# Antibody substitutions at a charged surface of a KTSC domain protein

The site on this target, a KTSC domain-containing protein from Pseudomonadota, poses a mixed chemical problem. Lysines and arginines lie among acidic residues, small polar side chains and scattered nonpolar patches. A binder must complement these charges and replace the hydrogen bonds to water that polar groups lose on burial. All structures and binding effects described here come from computation, not from measurement.

Target sequence: MTRLAFILALLFAAPWEEAETVDVKDRGLVDLAPFTCQDVTRSSVISRVCYDSESQRMLVQRHASYEQYCDVPKNAIGALLNAPSMGQYFNANIKAADHDGNRLYDCPST

Starting antibody Fv: VH: DVQLQESGPSLVKPSQTLSLTCSVTGDSTTNDDWSWIRKFPGNRLEYMGYVEFDGDAEYNPSLKSRISITRDTSKNQYYLDLNSVTTEDTATYYCANDDGEYWGQGTLVTVSA VL: DIVLTQSPATLSVTPGNSVSLSCRASQSVRPNLHWYQQKSHESPRLLIKAASTRMSGIPSRFSGSGSGTDFTLSINSVETEDFGMYFCQQANNNQYTFGGGTKLEIK

Folding the sequences together gives this model.
């Protein structure tokens, strides 16, 4: 009885899409598999937002580079994506320091 | 009206630092990200990098070892420093806001002995 | 390295006719592909961002399409003010790349 039928089934199986990995500033390569990513077309500076709700980690692509932010609540992602200016919202609410000079969502040293 | 104007030397010797200033009027440099782009002879463009609202800068990796982009909010200016220039850095240098909505006129810089 | 290849290098057109300019990337740039115009003796101007989003003040005869590796800038009913150079640009994978440009000229 022939090995051909089993081999034929493998030949018609679609390959799984390769996991996407990006180089994140001050982190190195990060696998995007746990993230939900959205391309952004209406912002001058932001081109992609990725979020992992389990770890509350946000990645943002600004121009050619990815940056990471930690402990970002899901509602901040929604507010960013719906802001009149995503760049201004991001700068003021995600990246900017509070009045004590502390950046709210900076990630701890890996 | 937002206006940008490049200023600096038109001639720089090899191995020196090329320093350019972009003066911004009609908007604050704290309200946007601000870029440098250059155009080589033969119509090739290169994006050099930008400085953010808070003074952070990002650079094209091809230039990262020798480029610096900074700003002075009190003068409403931002700057390009390109170290260790060669004749291959001869180009027209443009400053622009990040949207590409506002551009300077461009300044030709020749690198020659 | 991501290479952008623009074609044709020169495109001659009679005003009133429509044209399409091609930009092809050596690997996917998603929709993060931008189109610039530079007329003679002028600074570049951003026309289209993110493949298809027309910038404010850009005439509706300009449109962009494509995703991944194949992108098109279309100009319906070319006007005499449209002649000049057109560049595509991408910023992905820590690389900033412009295409070599297409010269749009009167036929």
């Amino acid at each position: 009885m022939t090995r051909l039928a089993f081999i034929l089934a493998l030949l018609f199986a679609a390959p799984w899409e390769e996991a996407e990995t990006v180089d994140v500033k001050d982190r190195g390569l990060v696998d995007l598999a746990p993230f939900t990513c959205q391309d952004v077309t209406r912002s001058s500076v932001i081109s992609r937002v990725c979020y992992d709700s389990e770890s509350q980690r946000m990645l943002v692509q600004r121009h050619a580079s990815y940056e990471q932010y930690c402990d970002v609540p899901k509602n901040a992602i929604g507010a960013l994506l719906n802001a009149p200016s995503m760049g201004q919202y991001f700068n003021a609410n995600i990246k900017a320091a509070d009045h004590d000079g502390n950046r709210l969502y900076d990630c701890p040293s890996t | 009206d937002v206006q940008l104007q490049e200023s600096g030397p038109s001639l720089v010797k090899p191995s020196q630092t090329l320093s350019l200033t972009c003066s911004v009027t009609g908007d604050s440099t704290t309200n946007d990200d601000w870029s440098w782009i250059r155009k080589f002879p033969g119509n090739r463009l290169e994006y050099m990098g930008y400085v953010e609202f808070d003074g952070d800068a990002e650079y094209n990796p091809s230039l990262k070892s020798r480029i610096s982009i900074t700003r002075d909010t009190s003068k409403n200016q931002y700057y390009l420093d390109l170290n260790s220039v060669t004749t291959e850095d001869t180009a027209t240098y443009y400053c622009a806001n990040d949207d590409g909505e506002y551009w300077g006129q461009g300044t030709l810089v020749t690198v020659s002995a | 390295d991501i290479v952008l290849t623009q074609s044709p290098a020169t495109l001659s057109v009679t005003p009133g006719n429509s044209v399409s300019l091609s930009c092809r990337a050596s690997q996917s740039v998603r929709p993060n592909l931008h189109w610039y115009q530079q007329k003679s003796h002028e600074s570049p101007r951003l026309l289209i961002k993110a493949a298809s989003t027309r910038m404010s003040g850009i005439p509706s005869r300009f449109s962009g399409s494509g995703s991944g590796t194949d992108f098109t800038l279309s100009i319906n009913s070319v006007e005499t003010e449209d002649f000049g150079m057109y560049f595509c640009q991408q910023a992905n994978n820590n690389q900033y790349t412009f295409g070599g440009g297409t010269k749009l000229e009167i036929k």

Binder residues carry the prefix H: (heavy chain) or L: (light chain), and target residues have none, so H63 is a target histidine. Numbering is sequential along each chain. Each round modifies the incumbent, the best design so far, and is compared with it.

At the start, acidic residues in CDR-H1 and CDR-H2 form salt bridges with K25, R62, K95 and R103. H:Y50 and L:Y96 lie against H63, CDR-H3 meets S44 and V45, and CDR-L1 faces D39.

## Round 1: L:P31F + L:N92H

This pair is predicted to be damaging. In the incumbent, L:P31 of CDR-L1 rests against D39, and L:N92 of CDR-L3 hydrogen-bonds to Q61. The variant cannot be placed reliably on the target, so its contacts are unknown. Either larger ring may fit poorly.

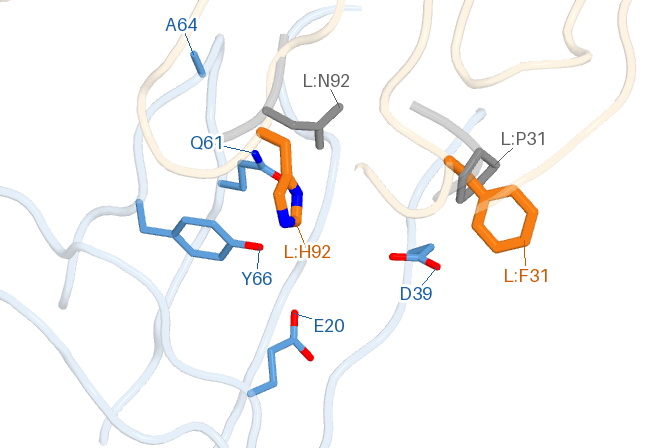
L:N92H + L:P31F beside E20, D39, Q61, A64 and Y66, with old side chains in gray, new ones in orange and target residues in blue. Throughout, dashed lines are the polar contacts of just the one model drawn; the text follows the consensus of the predictions, so the two can differ.

## Round 2: H:N31I

Computed binding goes up. The CDR-H1 asparagine has no lasting contact, whereas isoleucine lies against the helical residues Q88, N91 and A92, and its backbone hydrogen-bonds to N91. Nearby, H:D32 gains a hydrogen bond to Q88, H:D33 gains one to N91, and H:E52 settles against K95. The branched nonpolar side chain probably covers exposed helix surface and seats the loop for these bonds. H:N31I is carried forward.

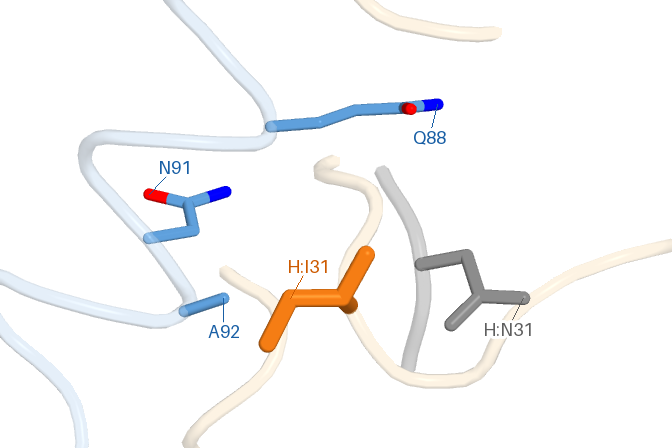
H:N31I with Q88, N91 and A92, the old binder overlaid on the new pose.

## Round 3: L:R30V + L:N94E

The variant is predicted to bind worse. In CDR-L1, L:R30 hydrogen-bonds to Q61 despite sitting near the like charge of R48, while valine makes no persistent contact. In CDR-L3, glutamate touches S65 but lacks the backbone-to-backbone hydrogen bond between L:N94 and A64. The salt bridge from H:D56 to K95 also disappears. Any relief of repulsion from R48 appears insufficient to offset these losses.

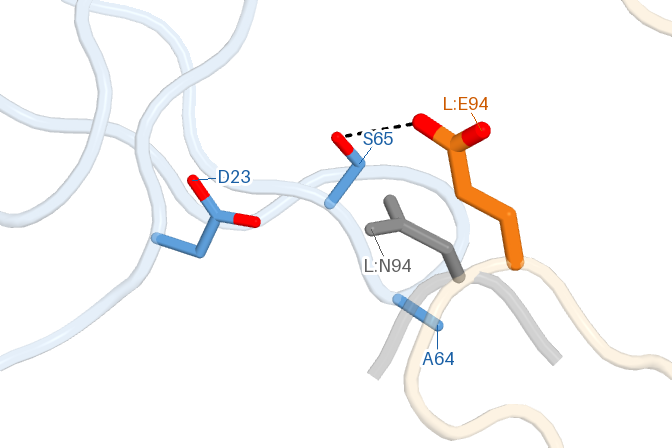
L:N94E with D23, A64 and S65.

## Round 4: L:N94F

This substitution is predicted to be tolerated, leaving computed binding about level. Phenylalanine only grazes H63 and A64, and the backbone bond to A64 is lost, as are contacts from H:E52 to K95, H:E58 to K25 and L:A91 to A64. A new hydrogen bond from L:Y96 to the H63 backbone may compensate. The incumbent stays.

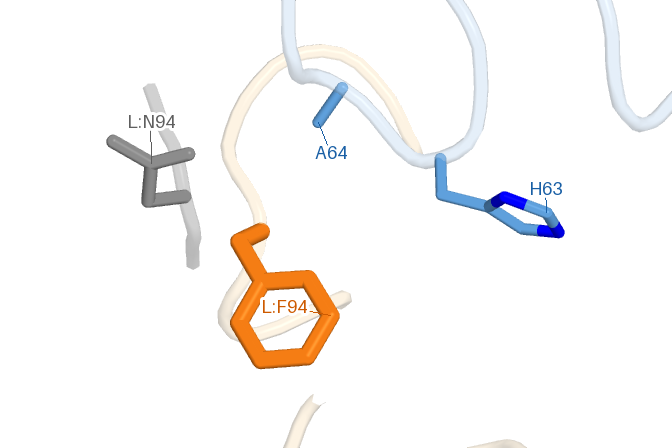
L:N94F with H63 and A64, the old binder superimposed on the new pose.

## Round 5: L:R30P + L:Q95K

Computed binding goes down. Proline gives up the arginine's hydrogen bond to Q61, and lysine loses the faint contact that L:Q95 of CDR-L3 has with A64. Neither new residue engages the target consistently. L:H34 gains a hydrogen bond to the S44 backbone, but contacts with K25, T41 and K95 are lost elsewhere. Together with round 3, this suggests that the long polar reach of L:R30 is useful, although neither round isolates it.

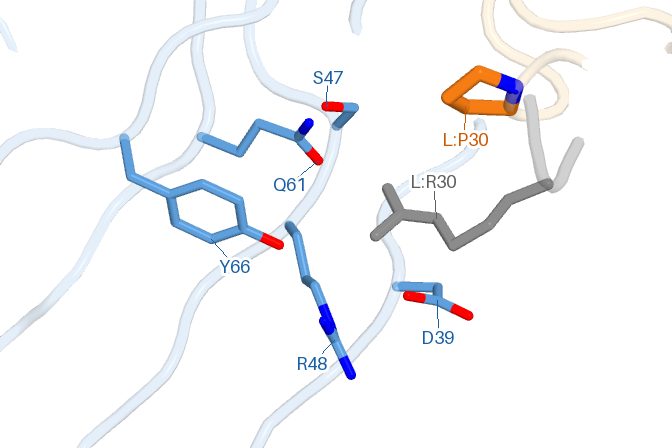
L:R30P with D39, S47, R48, Q61 and Y66.

## Round 6: H:D33Y + H:Y50D

Exchanging these acidic and aromatic side chains is predicted to be damaging. Originally, H:D33 of CDR-H1 pairs with R62 and hydrogen-bonds to N91, while H:Y50 of CDR-H2 lies against H63 and hydrogen-bonds to it. Afterwards, H:D50 takes over the R62 salt bridge and the H63 bond, and H:Y33 meets V45 and H63. The pose shifts, adding bonds to S44 and S65 but pulling H:I31 off Q88 and N91. Similar chemistry in different places thus seems to cost the hold on the helix.

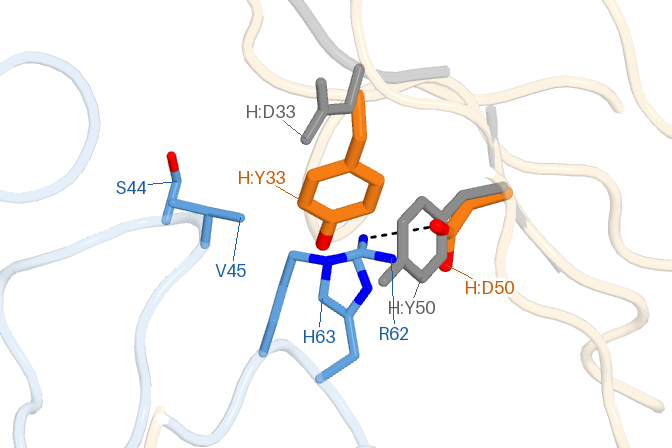
H:D33Y + H:Y50D with S44, V45, R62 and H63, the old binder overlaid on the new pose.

## Round 7: H:D54M

Computed binding falls sharply. The CDR-H2 aspartate forms salt bridges with K95 and R103, which neutral methionine cannot do, and the variant has no dependable pose. Because this substitution stands alone, it is good evidence for the importance of H:D54, most likely through its negative charge.

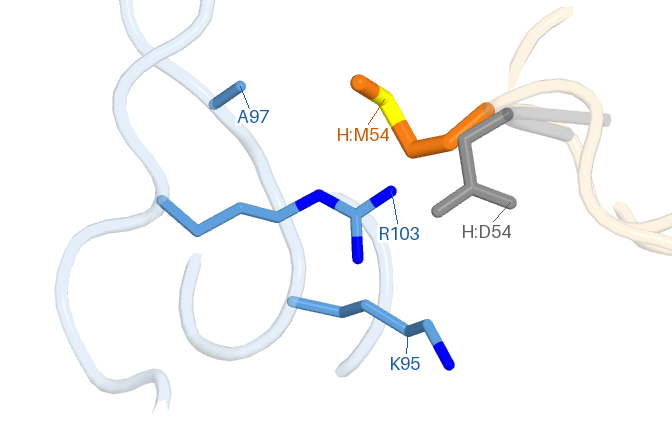
H:D54M with K95, A97 and R103.

## Round 8: H:Y50E + L:Y96G

The pair is predicted to be severely damaging. Both tyrosines lie against H63, with H:Y50 also hydrogen-bonding to it and L:Y96 of CDR-L3 covering A64. No reliable placement emerges for the variant. Glutamate and glycine probably leave the histidine without its aromatic surroundings, though their separate effects are unknown.

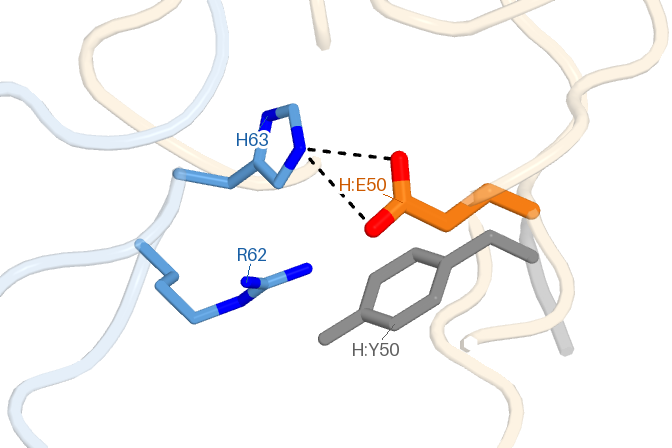
H:Y50E with R62 and H63.

## Round 9: H:Y50H + H:D54S

This variant is predicted to bind far worse, and its pose is uncertain. Histidine offers H63 a smaller ring than tyrosine does, and serine has no charge to pair with K95 and R103. Given round 7, losing the aspartate could suffice, so the result says little about H:H50 itself.

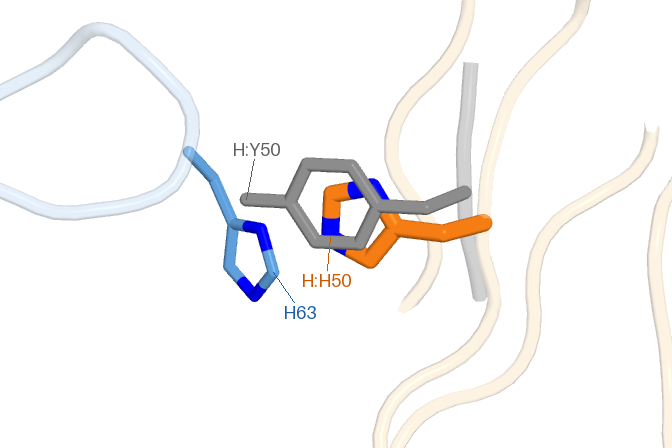
H:Y50H with H63.

## Round 10: L:N94S

Serine here is predicted to be damaging. It loses the backbone bond to A64 and only brushes H63 and A64. H:Y50 also loses its hydrogen bond to H63, and contacts with K25 and K95 lapse. Phenylalanine gives up the same A64 bond and is tolerated, so that loss alone cannot explain the outcome. The difference may lie in hydrogen bonding around H63, which phenylalanine's variant gains and serine's loses.

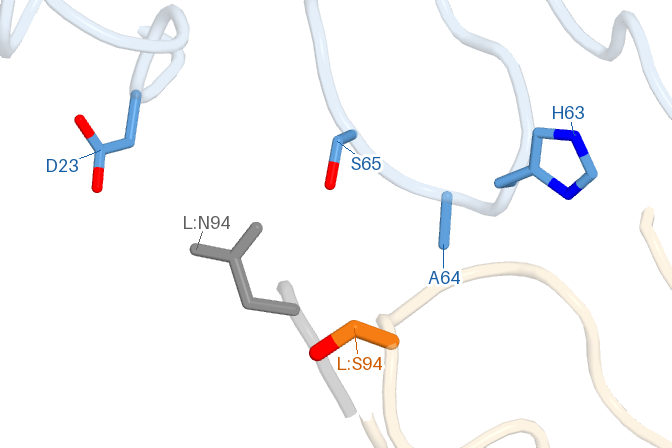
L:N94S with D23, H63, A64 and S65.

## Round 11: H:D54G + L:N94D

Computed binding drops steeply, and the complex cannot be modelled with confidence. Glycine removes the carboxylate serving K95 and R103. Aspartate replaces the asparagine whose backbone bonds to A64, bringing negative charge near D23. The result fits the other replacements of H:D54, but repulsion from D23 may contribute.

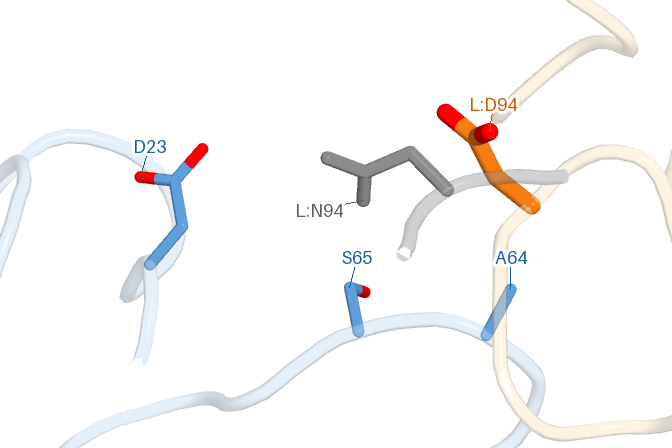
L:N94D with D23, A64 and S65, the variant overlaid on the earlier design's pose.

## Round 12: L:P31I + L:N32T

These CDR-L1 substitutions are predicted to be strongly advantageous. In the incumbent, proline only skims D39, and asparagine sits loosely by S47, Q61 and H63. Isoleucine now presses against D39, threonine against S47, and L:H34 against S44. The gain comes despite losing the H:Y50 hydrogen bond to H63 and contacts with K25 and T41. Compact, β-branched side chains plausibly fit these strand residues more closely, although neither can be credited alone. Both are carried forward.

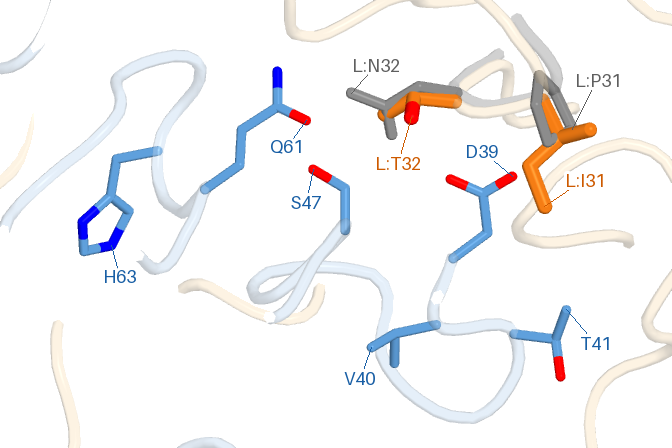
L:P31I + L:N32T with D39, V40, T41, S47, Q61 and H63.

## Round 13: H:D32N + H:D99E

The variant is predicted to bind better. H:N32 preserves the aspartate's hydrogen bond to Q88 without its charge. In CDR-H3, H:D99 bonds to S44 through its own backbone. Glutamate keeps that bond, adds hydrogen bonds to S43, S44 and the S44 backbone, and lies against S43 and V45. Meanwhile, L:Y96 replaces H:D98 as a hydrogen-bond partner of H63. The extra methylene probably lets the carboxylate reach the serine loop, but removing the charge at H:D32 may also help. The pair joins the incumbent.

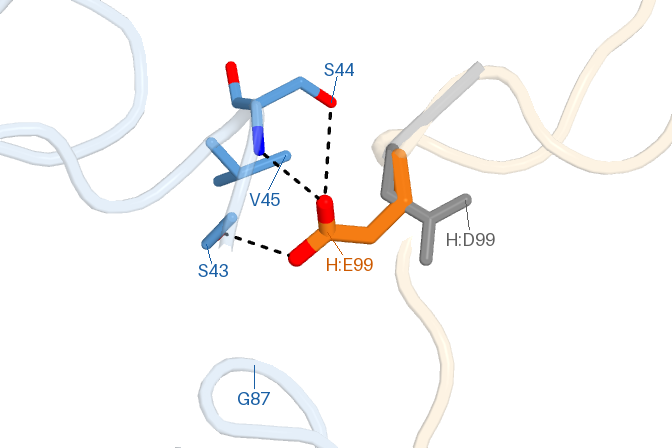
H:D99E with S43, S44, V45 and G87.

## Round 14: H:E99D + L:N94L

Computed binding goes down substantially. The shorter aspartate retains only its backbone bond to S44. Leucine makes glancing contact with H63, A64 and S65, losing the asparagine's bonds to S65 and the A64 backbone. Hydrogen bonds around H63 also change partners. The result is consistent with a need for glutamate's reach, though leucine may share the responsibility.

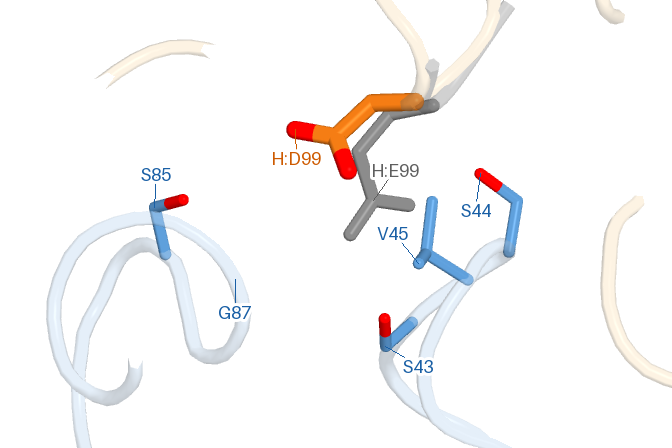
H:E99D with S43, S44, V45, S85 and G87.

## Round 15: H:Y50T + H:E99H

A large decline in binding is predicted. Threonine hardly reaches H63, which tyrosine covers. Histidine touches S44 and bonds to its backbone, but lacks glutamate's contacts with S43 and V45. New bonds to Q61 and S65 appear, while H:I31 leaves Q88 and A92 and H:N32 loses its bond to Q88. The disturbance thus seems to spread to the helix, and the incumbent stays.

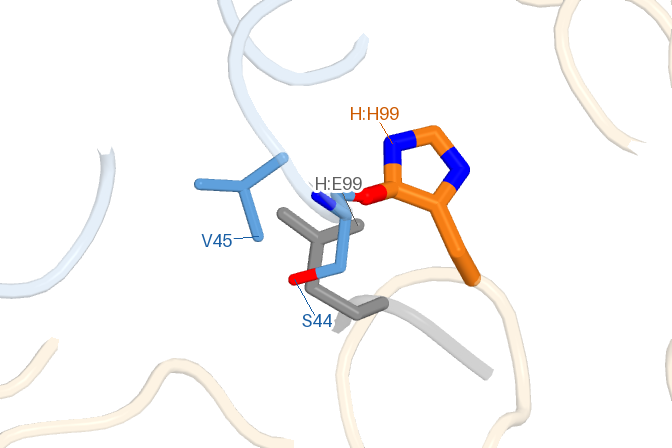
H:E99H with S44 and V45, the old binder superimposed on the new pose.

## The resulting design

The best design comes from round 13 and carries H:N31I + H:D32N + H:D99E + L:P31I + L:N32T. It is predicted to bind far better than the starting antibody, with a confidently modelled interface.

Final sequence: VH: DVQLQESGPSLVKPSQTLSLTCSVTGDSTTINDWSWIRKFPGNRLEYMGYVEFDGDAEYNPSLKSRISITRDTSKNQYYLDLNSVTTEDTATYYCANDEGEYWGQGTLVTVSA VL: DIVLTQSPATLSVTPGNSVSLSCRASQSVRITLHWYQQKSHESPRLLIKAASTRMSGIPSRFSGSGSGTDFTLSINSVETEDFGMYFCQQANNNQYTFGGGTKLEIK

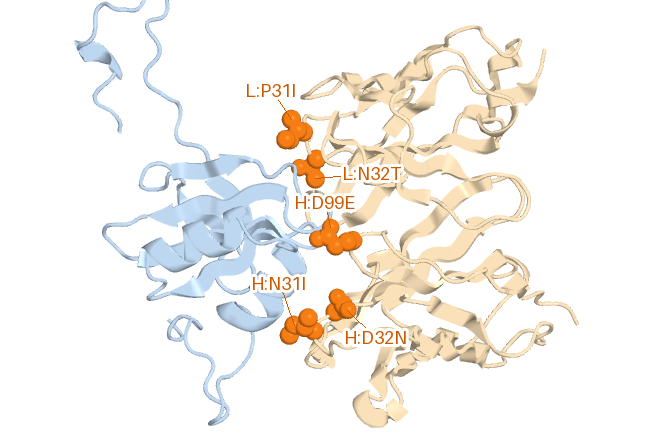
The whole final complex, with the target in pale blue, the binder in pale orange and side chains that differ from the start as orange spheres.

## What the target wants from a binder

The predictions favor acidic side chains facing the basic residues: H:D54 at K95 and R103, supported by H:D33, H:E52, H:D56 and H:E58 across R62, K95 and K25. They also favor branched side chains at the flanks, with H:I31 on the Q88–A92 helix and the L:I31 and L:T32 pair against D39 and S47.

The S43–V45 loop appears to suit the long carboxylate of H:E99, introduced together with H:N32 at Q88. H63 appears to suit the tyrosines H:Y50 and L:Y96, and Q61 the polar L:R30 and L:N92. These preferences rest on combined substitutions and are less certain. At L:N94, phenylalanine is tolerated but serine is not, and no tested replacement improves on asparagine.

The predictions argue most clearly against neutralizing H:D54. They also disfavor the combinations that remove the tyrosines around H63, swap H:D33 with H:Y50, replace H:E99 or L:R30, or put rings at both L:P31 and L:N92.